# Substitutions in a nanobody designed against Protein C10

Target, Protein C10 from Neoptera (possibly a single domain): MTGLPIFTPEIAKAVLTDILTALNTPENTQKLTEAKENSGNEMLKMMQFVFPIVVQIEMDVIKNYGFSESREGTVQFVKLLRTLEREDPEVAQLHSQVRSYFLPPVLNSHINCSTEASL

Starting nanobody (VHH): QVQLVETGGGLVQAGGSLRLSCAASGSTISTYAMGWFRQAPGKEREFVATITADGGRTYYADSVKGRFTISRDNGKNMVYLQMHSLKPEDTAIYYCAASGLPKAVFISNYPYWGQGTQVTVSS

The two are predicted to dock like this:
């Protein structure tokens, strides 16, 4: 018996779209704006005040698909996405948009940060 | 506790059609992802189709895509699998399953199962 998910590019795009939709709700936009203001575009403060909000939103979305609400579930999700990105440019594009929430505004156009890529 | 009962199975010739129904009781299924799974003799249970709680998204195994359609009627607490262009390879026991996760994509996320209905496709 394989415990393999029925995780296809079609499902991956749906999950990523749900994450982006959740990030853009008025409530979450307010939370993220307040956290960014408190961070003053400083990377260490962004890691402290902004990224945990983004991660929690991501976890809240993917748990509805059956990923555990944990770091292990997030890691499993990202591993599945990395496989599908090589096969489907739309998955890669959507995942890039989600990853942009982990970039500071000043550096987001030129960063191929390995820390960001490991998420 | 949700209880699921499948109906509509039977013997059909290749190329034929069947419609399976899954009646849910004990709870409304409006917040549940629903799925059809099947098990042929000597094989593992496999995914056939799933539908999200709100009905907004459906997913199909490649082997049935274009031939099978999952749908739901939350008002009647029912889920359906319309099968067309049936092949001998579709012969299996078909199970309706429910998940408390509204968009579940792992078979392990489906704790509630019916007893199954036999579909036999003759050549």
């Amino acid at each position: 018996m394989t415990g393999l998910p029925i995780f296809t590019p079609e499902i991956a795009k749906a999950v990523l779209t749900d994450i982006l939709t959740a990030l853009n709700t008025p409530e979450n936009t307010q939370k993220l704006t307040e956290a960014k203001e408190n961070s003053g575009n400083e990377m260490l403060k962004m890691m402290q005040f902004v990224f945990p909000i983004v991660v929690q939103i991501e976890m809240d979305v993917i748990k509805n698909y059956g990923f555990s609400e944990s770091r292990e579930g997030t890691v499993q999700f990202v591993k599945l996405l990395r496989t599908l990105e090589r096969e489907d440019p739309e998955v890669a594009q959507l995942h890039s948009q989600v990853r942009s929430y982990f970039l500071p505004p000043v550096l987001n156009s030129h960063i191929n940060c390995s820390t960001e890529a490991s998420l | 506790q949700v209880q699921l009962v499948e109906t509509g199975g039977g013997l059909v010739q290749a190329g034929g059609s069947l419609r399976l129904s899954c009646a849910a009781s004990g709870s409304t299924i409006s917040t549940y992802a629903m799925g059809w799974f099947r098990q042929a003799p000597g094989k593992e249970r496999e995914f056939v189709a799933t539908i999200t709680a709100d009905g907004g998204r459906t997913y199909y195994a490649d082997s049935v895509k274009g031939r099978f359609t999952i749908s739901r009627d939350n008002g009647k607490n029912m889920v359906y699998l319309q099968m067309h262009s049936l092949k001998p390879e579709d012969t299996a026991i078909y199970y309706c399953a429910a998940s408390g996760l509204p968009k579940a994509v792992f078979i392990s996320n489906y704790p509630y199962w019916g007893q199954g209905t036999q579909v036999t496709v003759s050549s």

The target site combines an N-terminal loop (M1 to F7), helical residues E10, I11, A14 and D18, the stretch from K63 to F67, and Q76 and L80 in a further helix. The starting binder met the target through CDR3, CDR2 and framework residue F47. Numbering is sequential along each chain rather than by an antibody scheme. All structures and binding outcomes here came from computation, not experiment.

Each variant was made from the running best, initially the starting nanobody, and compared with it.

## K103R

With K103R in place, the binder was predicted to bind more loosely. In CDR3, K103 formed a salt bridge with target D18, made a backbone hydrogen bond with N64 and packed against Y65. Arginine kept all of these, and binder F37 gained contact with target I6, so the contacts did not explain the decline. Lysine was retained.

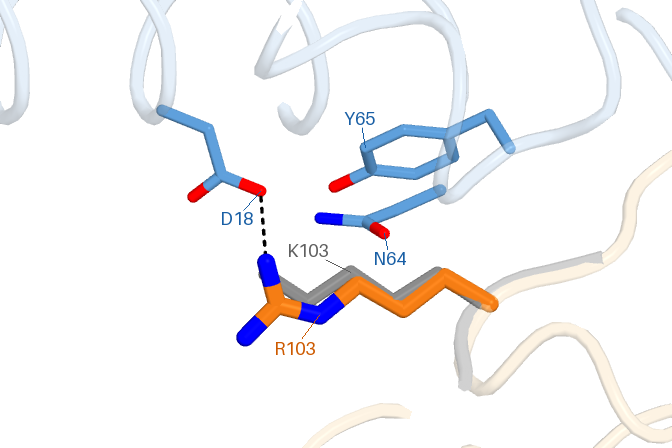
K103R beside target D18, N64 and Y65, with the old side chain gray, the new one orange and target residues blue. In every panel, a dashed line is a polar contact in that particular model; the text counts only contacts that most of the models share.

## R57I

According to the structural model, R57I decreased binding. R57 in CDR2 had rested on target A14, formed a salt bridge with D18 and donated a hydrogen bond to Y65. The variant could not be placed reliably on the target. An isoleucine side chain can make neither polar interaction, which may account for the loss. Arginine stayed.

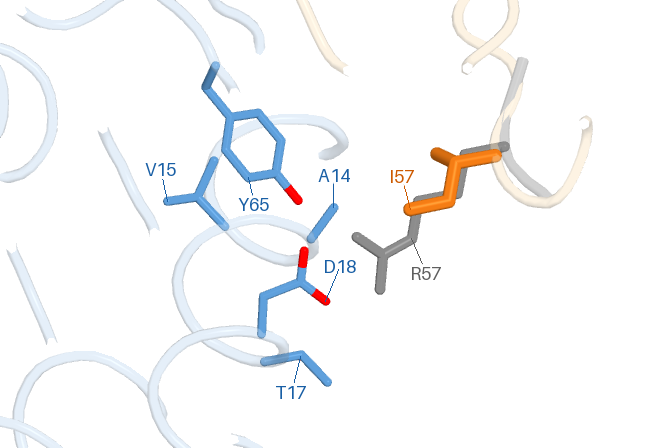
R57I with target A14, V15, T17, D18 and Y65.

## L101I

The L101I substitution enhanced predicted affinity. In CDR3, leucine had only grazed target K63, N64 and G66, whereas isoleucine packed against N64, Y65 and G66. Binder F106 also gained contact with target Q76. The two side chains are isomers, so branching closer to the backbone probably gave a better fit to this surface. This variant became the running best.

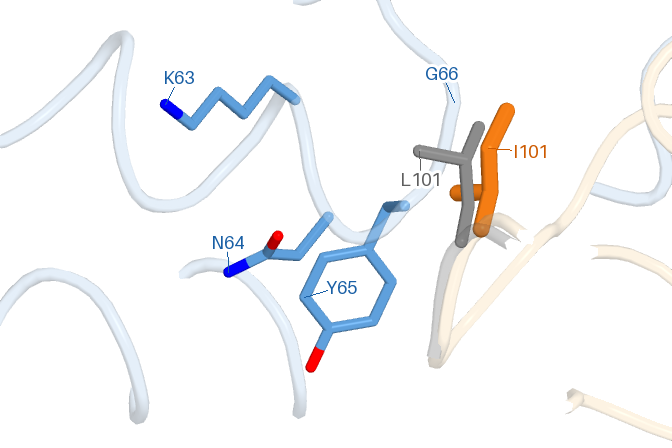
L101I with target K63, N64, Y65 and G66.

## I101V/A104L/N109D

Predicted affinity for I101V/A104L/N109D fell sharply, and no dependable complex emerged. Valine shortened the side chain that had packed on target N64, Y65 and G66. Leucine added bulk where A104 had brushed N64 and Y65, and aspartate added charge where N109 had brushed Y65 and G66. Any of these CDR3 changes could have been responsible, and none was kept.

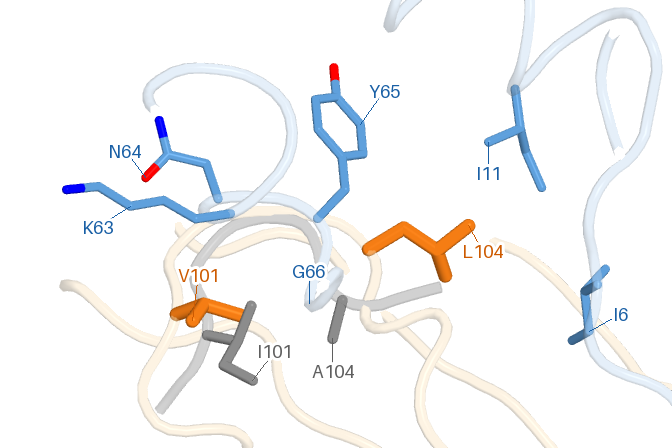
I101V and A104L with target I6, I11 and K63 to G66.

## A104P/I107Y/S108D

For this binder, A104P/I107Y/S108D helped predicted binding. I107 had scarcely reached target L4, but Y107 packed along L4, P5 and I6 and made a backbone hydrogen bond with L4. P104, like alanine, touched the target only lightly. D108 gave up serine's hydrogen bond to the target T2 backbone and skimmed M1 to G3.

Nearby, binder V105 gained target F7 and F67 and binder F106 gained T2, while I101 lost N64. Broader packing on the N-terminal loop was a plausible benefit, and proline may have stiffened CDR3, but this variant could not separate the effects. All three substitutions entered the running best.

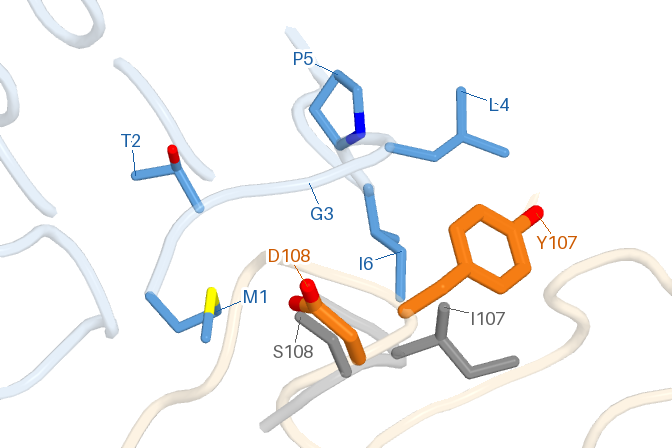
I107Y and S108D with target M1 to I6.

## F106L

Once F106L was introduced, the modelled binder held the target far more loosely. The CDR3 phenylalanine had spanned target T2, G3, P5, G66, F67, Q76 and L80, while leucine reached only F7, F67 and L80. Binder R57 also lost its bonds to target D18 and Y65, and Y107 lost P5, although N109 gained a hydrogen bond to the G66 backbone. A broad ring seemed necessary to link these separate target segments, and F106 stayed.

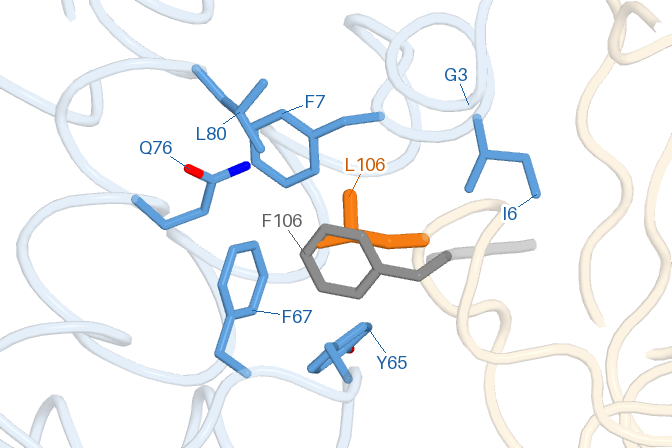
F106L with target G3, I6, F7, Y65, F67, Q76 and L80.

## Y59Q

In the structural model, Y59Q decreased binding. The CDR2 tyrosine had lain across target E10, I11 and A14, but glutamine kept only I11. Salt bridges from binder R57 to target D18 and from binder K65 to target E10 disappeared, as did the F106 contact with T2. New contacts from binder R45 and Y107 to target M1 did not compensate. The ring probably covered the helix better than a flexible amide could, and it was retained.

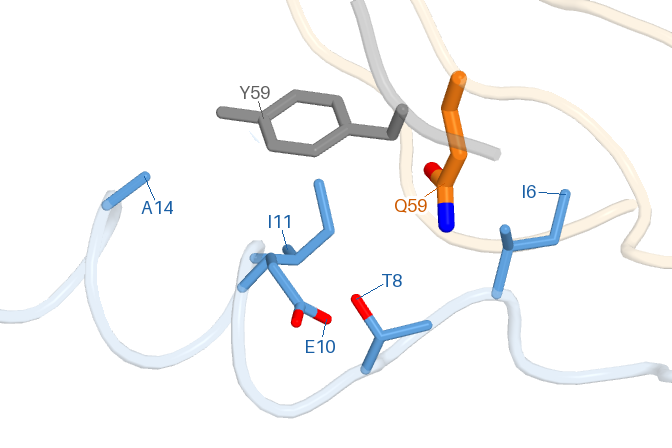
Y59Q with target I6, T8, E10, I11 and A14.

## F106G

The F106G substitution greatly reduced predicted affinity and left the binding pose uncertain. Glycine removed the whole side chain that had joined the target's N-terminal loop to F67, Q76 and L80. It may also have loosened CDR3, although the leucine result suggested that lost packing was damaging enough. The running best was unchanged.

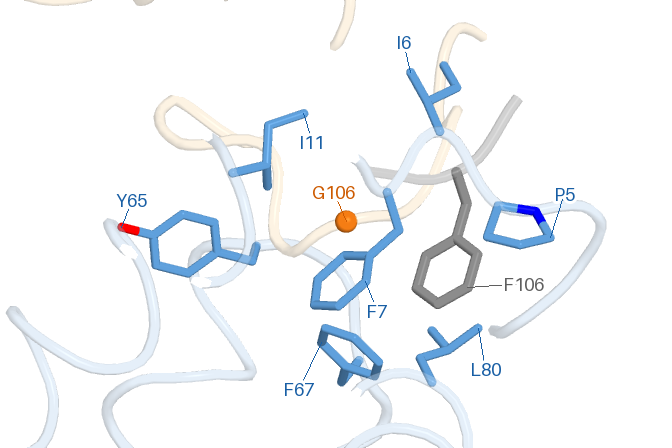
F106G, laid onto the earlier design's pose, with target P5, I6, F7, I11, Y65, F67 and L80.

## T58R/Y59N/V105I

Predicted affinity for T58R/Y59N/V105I went down. In CDR2, T58 had grazed target E10, whereas arginine found no stable partner, and N59 kept I11 but lost E10 and A14. In CDR3, I105 preserved valine's backbone hydrogen bonds with target I6 and Y65 and its packing on F7, I11, Y65 and F67. Contact with target T2 passed from binder F106 to D108. The resemblance to Y59Q pointed toward the missing ring, without proving it. The set was discarded.

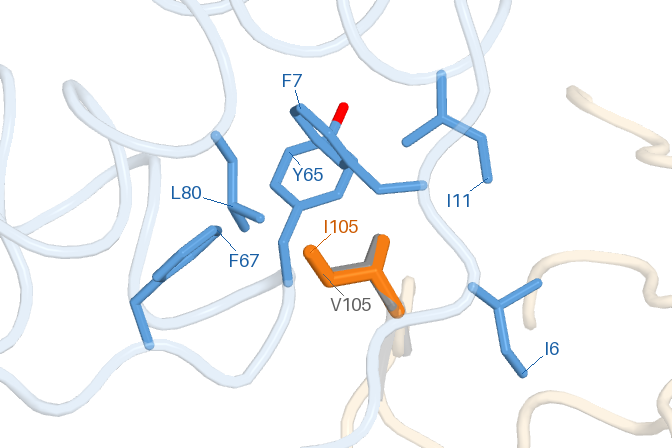
V105I with target I6, F7, I11, Y65, F67 and L80.

## Y107N

For this binder, Y107N severely hindered predicted binding, and the model could not settle on a complex. Tyrosine had packed along target L4, P5 and I6. Asparagine could in principle keep the backbone hydrogen bond with L4, but its small polar side chain was probably a poor cover for this nonpolar stretch. Y107 remained.

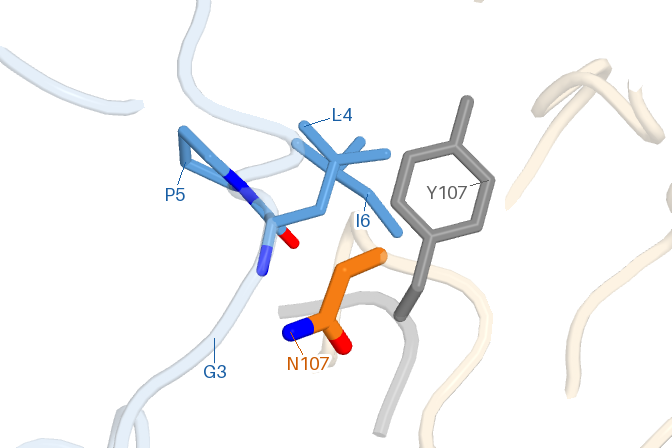
Y107N, laid onto the earlier design's pose, with target G3, L4, P5 and I6.

## F106I

With F106I in place, the binder was predicted to bind much more loosely, with no trustworthy pose. Isoleucine is hydrophobic but lacks the length and flat face with which phenylalanine had reached target P5, F67, Q76 and L80. Together with the leucine and glycine results, this suggested that size and shape mattered beyond hydrophobicity. Phenylalanine was kept.

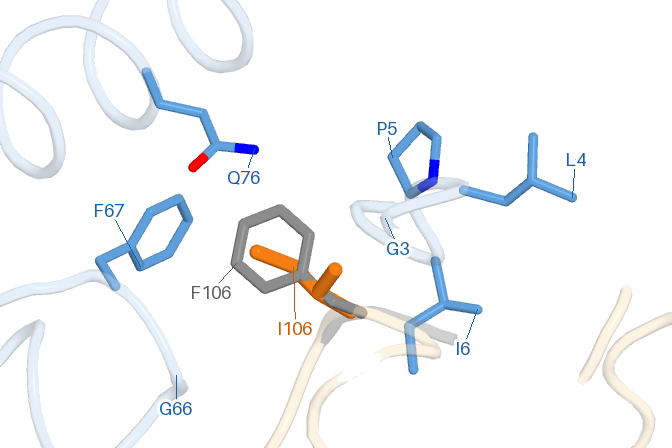
F106I with target G3 to I6, G66, F67 and Q76.

## V105M

According to the structural model, V105M markedly decreased binding. Methionine preserved the backbone hydrogen bonds with target I6 and Y65 and the packing on F7, I11 and Y65, but traded F67 for V15. Binder F106 meanwhile exchanged target T2 for L4. These modest shifts did not fully explain so large a drop, though a long, flexible side chain may fit here less well than a compact, branched one. Valine stayed.

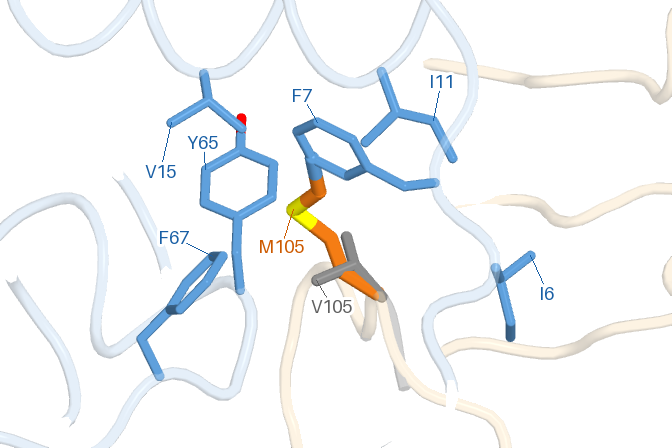
V105M with target I6, F7, I11, V15, Y65 and F67.

## T52Q

The T52Q substitution enhanced predicted affinity. T52 in CDR2 had made no consistent contact, and the longer glutamine just reached target Y65. Binder R57 lost its hydrogen bond to that tyrosine, and contact with target T2 passed from binder F106 to D108. These changes offered no clear reason for the gain. Q52 was carried into the running best.

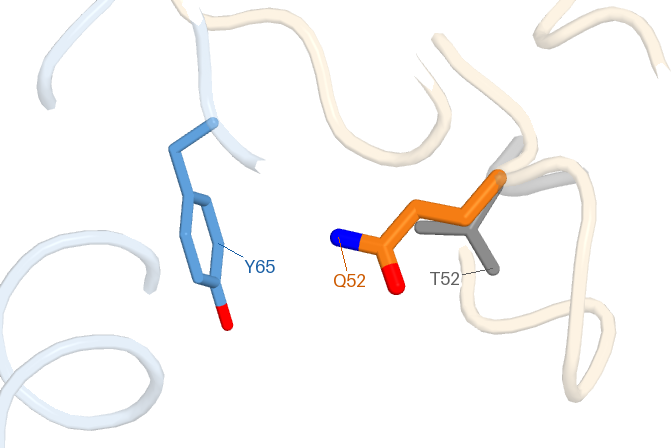
T52Q with target Y65.

## I101L/Y107I/P111N

Predicted affinity for I101L/Y107I/P111N went down. L101 only skimmed target K63 to G66, where isoleucine had packed on Y65 and G66. I107 kept both the packing and the backbone hydrogen bond with target L4 but lost P5 and I6. Neither residue at position 111 engaged the target steadily, and binder D108 gained packing on target G3. The two reversions to starting residues thinned the packing and were the likelier causes, though neither was isolated here. None of the three was kept.

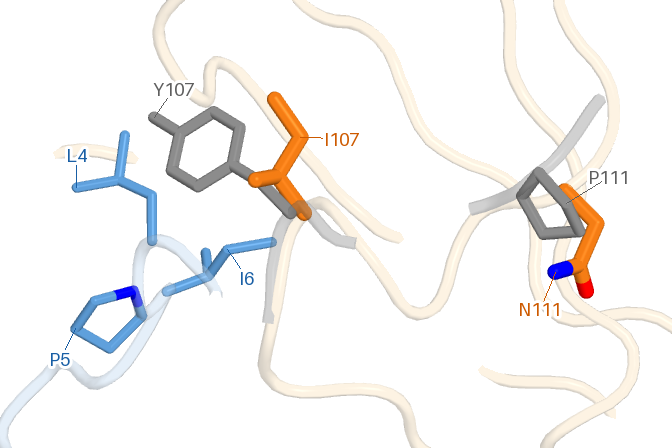
Y107I and P111N with target L4, P5 and I6.

## Y110N

For this binder, Y110N strongly hindered predicted binding and yielded no reliable complex. Y110 in CDR3 had made only glancing contact with target I6, too little to explain the effect. Its ring may instead have supported the shape of the binding loop. Tyrosine was retained.

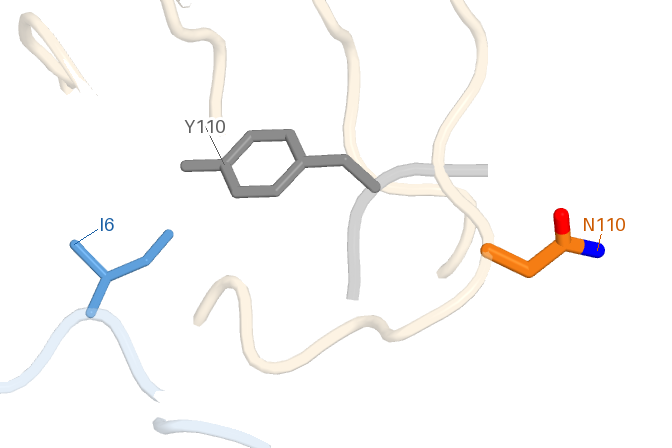
Y110N, laid onto the earlier design's pose, with target I6.

## Y59T/Y107H/D108G

Once Y59T/Y107H/D108G was introduced, predicted binding became far weaker and the pose doubtful. Threonine removed the ring from target E10 and I11, and histidine offered a smaller, more polar ring to L4, P5 and I6. Glycine replaced an aspartate that had packed on target T2 and hydrogen-bonded to the G3 backbone. Their separate costs could not be resolved, and the running best stood.

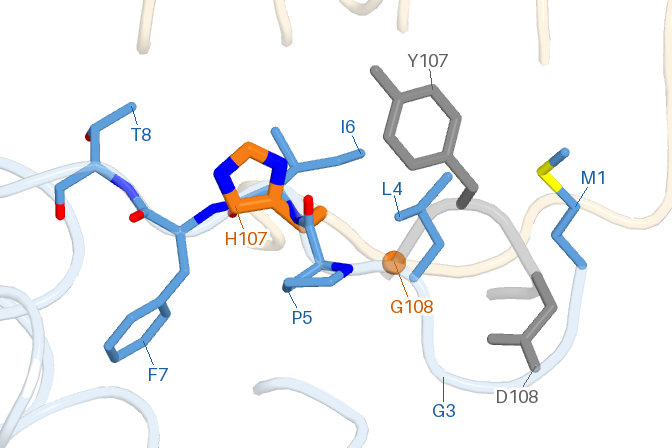
Y107H and D108G, laid onto the earlier design's pose, with target M1 and G3 to T8.

## Y59M/P104L/V105W

In the structural model, Y59M/P104L/V105W greatly decreased binding and left no credible placement. Methionine replaced the ring on target E10 and I11, and leucine removed proline's backbone restraint beside target Y65. Tryptophan put a very large side chain where valine had fitted among target F7, Y65 and F67. Crowding was plausible but could not be singled out. All three were dropped.

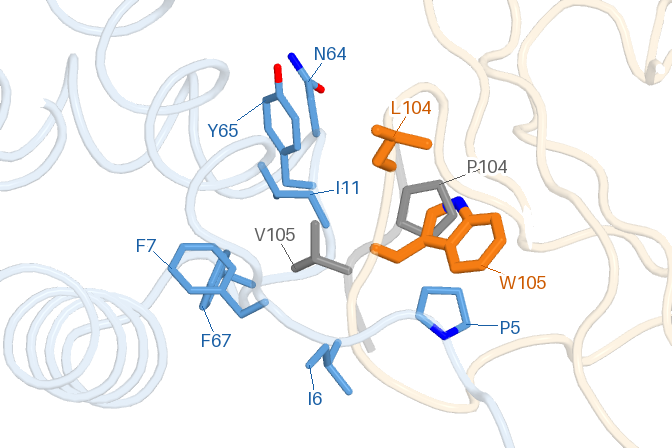
V105W and P104L with target P5, I6, F7, I11, N64, Y65 and F67.

## Y107F

The Y107F substitution reduced predicted affinity. Phenylalanine kept the backbone hydrogen bond with target L4 and the packing on L4 and I6, but lost P5. Since the two residues differ only by a hydroxyl, that group probably extended or positioned the ring's contact with the loop. Y107 was retained.

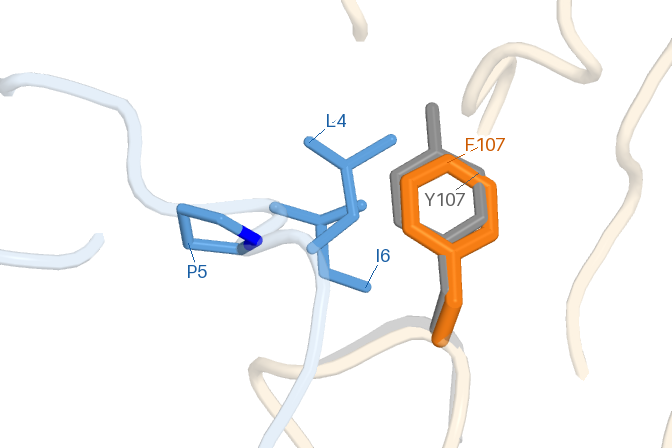
Y107F with target L4, P5 and I6.

## The overall best design

The best design carried T52Q/L101I/A104P/I107Y/S108D. It was predicted to bind far better than the starting nanobody, and its interface was modelled with confidence.

Final nanobody: QVQLVETGGGLVQAGGSLRLSCAASGSTISTYAMGWFRQAPGKEREFVATIQADGGRTYYADSVKGRFTISRDNGKNMVYLQMHSLKPEDTAIYYCAASGIPKPVFYDNYPYWGQGTQVTVSS

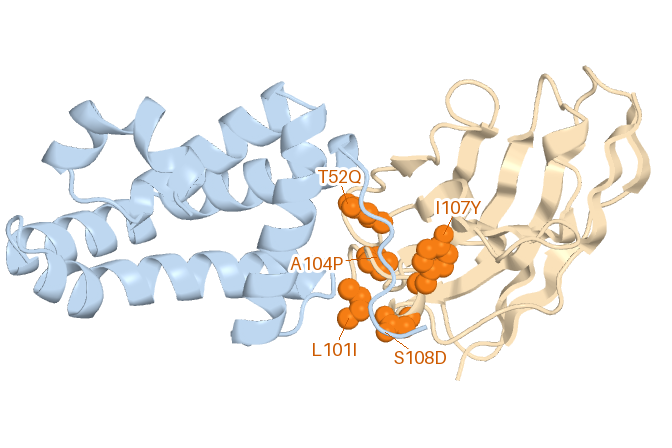
The final complex, with the target pale blue, the binder pale orange and side chains that differ from the start as orange spheres.

## What the target wants from a binder

The predictions favored a CDR3 that spans the target's N-terminal loop and its N64 to F67 segment, secured by backbone hydrogen bonds from K103 to target N64, V105 to I6 and Y65, and Y107 to L4. Within this loop, they favored compact valine at 105, phenylalanine at 106 reaching toward target F67, Q76 and L80, and tyrosine at 107 along target L4 to I6. Isoleucine was preferred to leucine at 101, and lysine to arginine at 103, opposite target D18. P104 and D108 were supported only as part of a group.

Outside CDR3, the predictions favored tyrosine at 59 against target E10 and I11, and glutamine at 52 for unclear reasons. Arginine was preferred to isoleucine at 57, although it was not among the final design's main contacts. In the framework, F37 and F47 packed on target I6, and binder K65 formed a salt bridge with target E10.

The changes to avoid, according to the predictions, were loss of the aromatic ring at 59, 106 or 107, methionine at 105, and a small polar replacement for Y110, even though that residue hardly touched the target.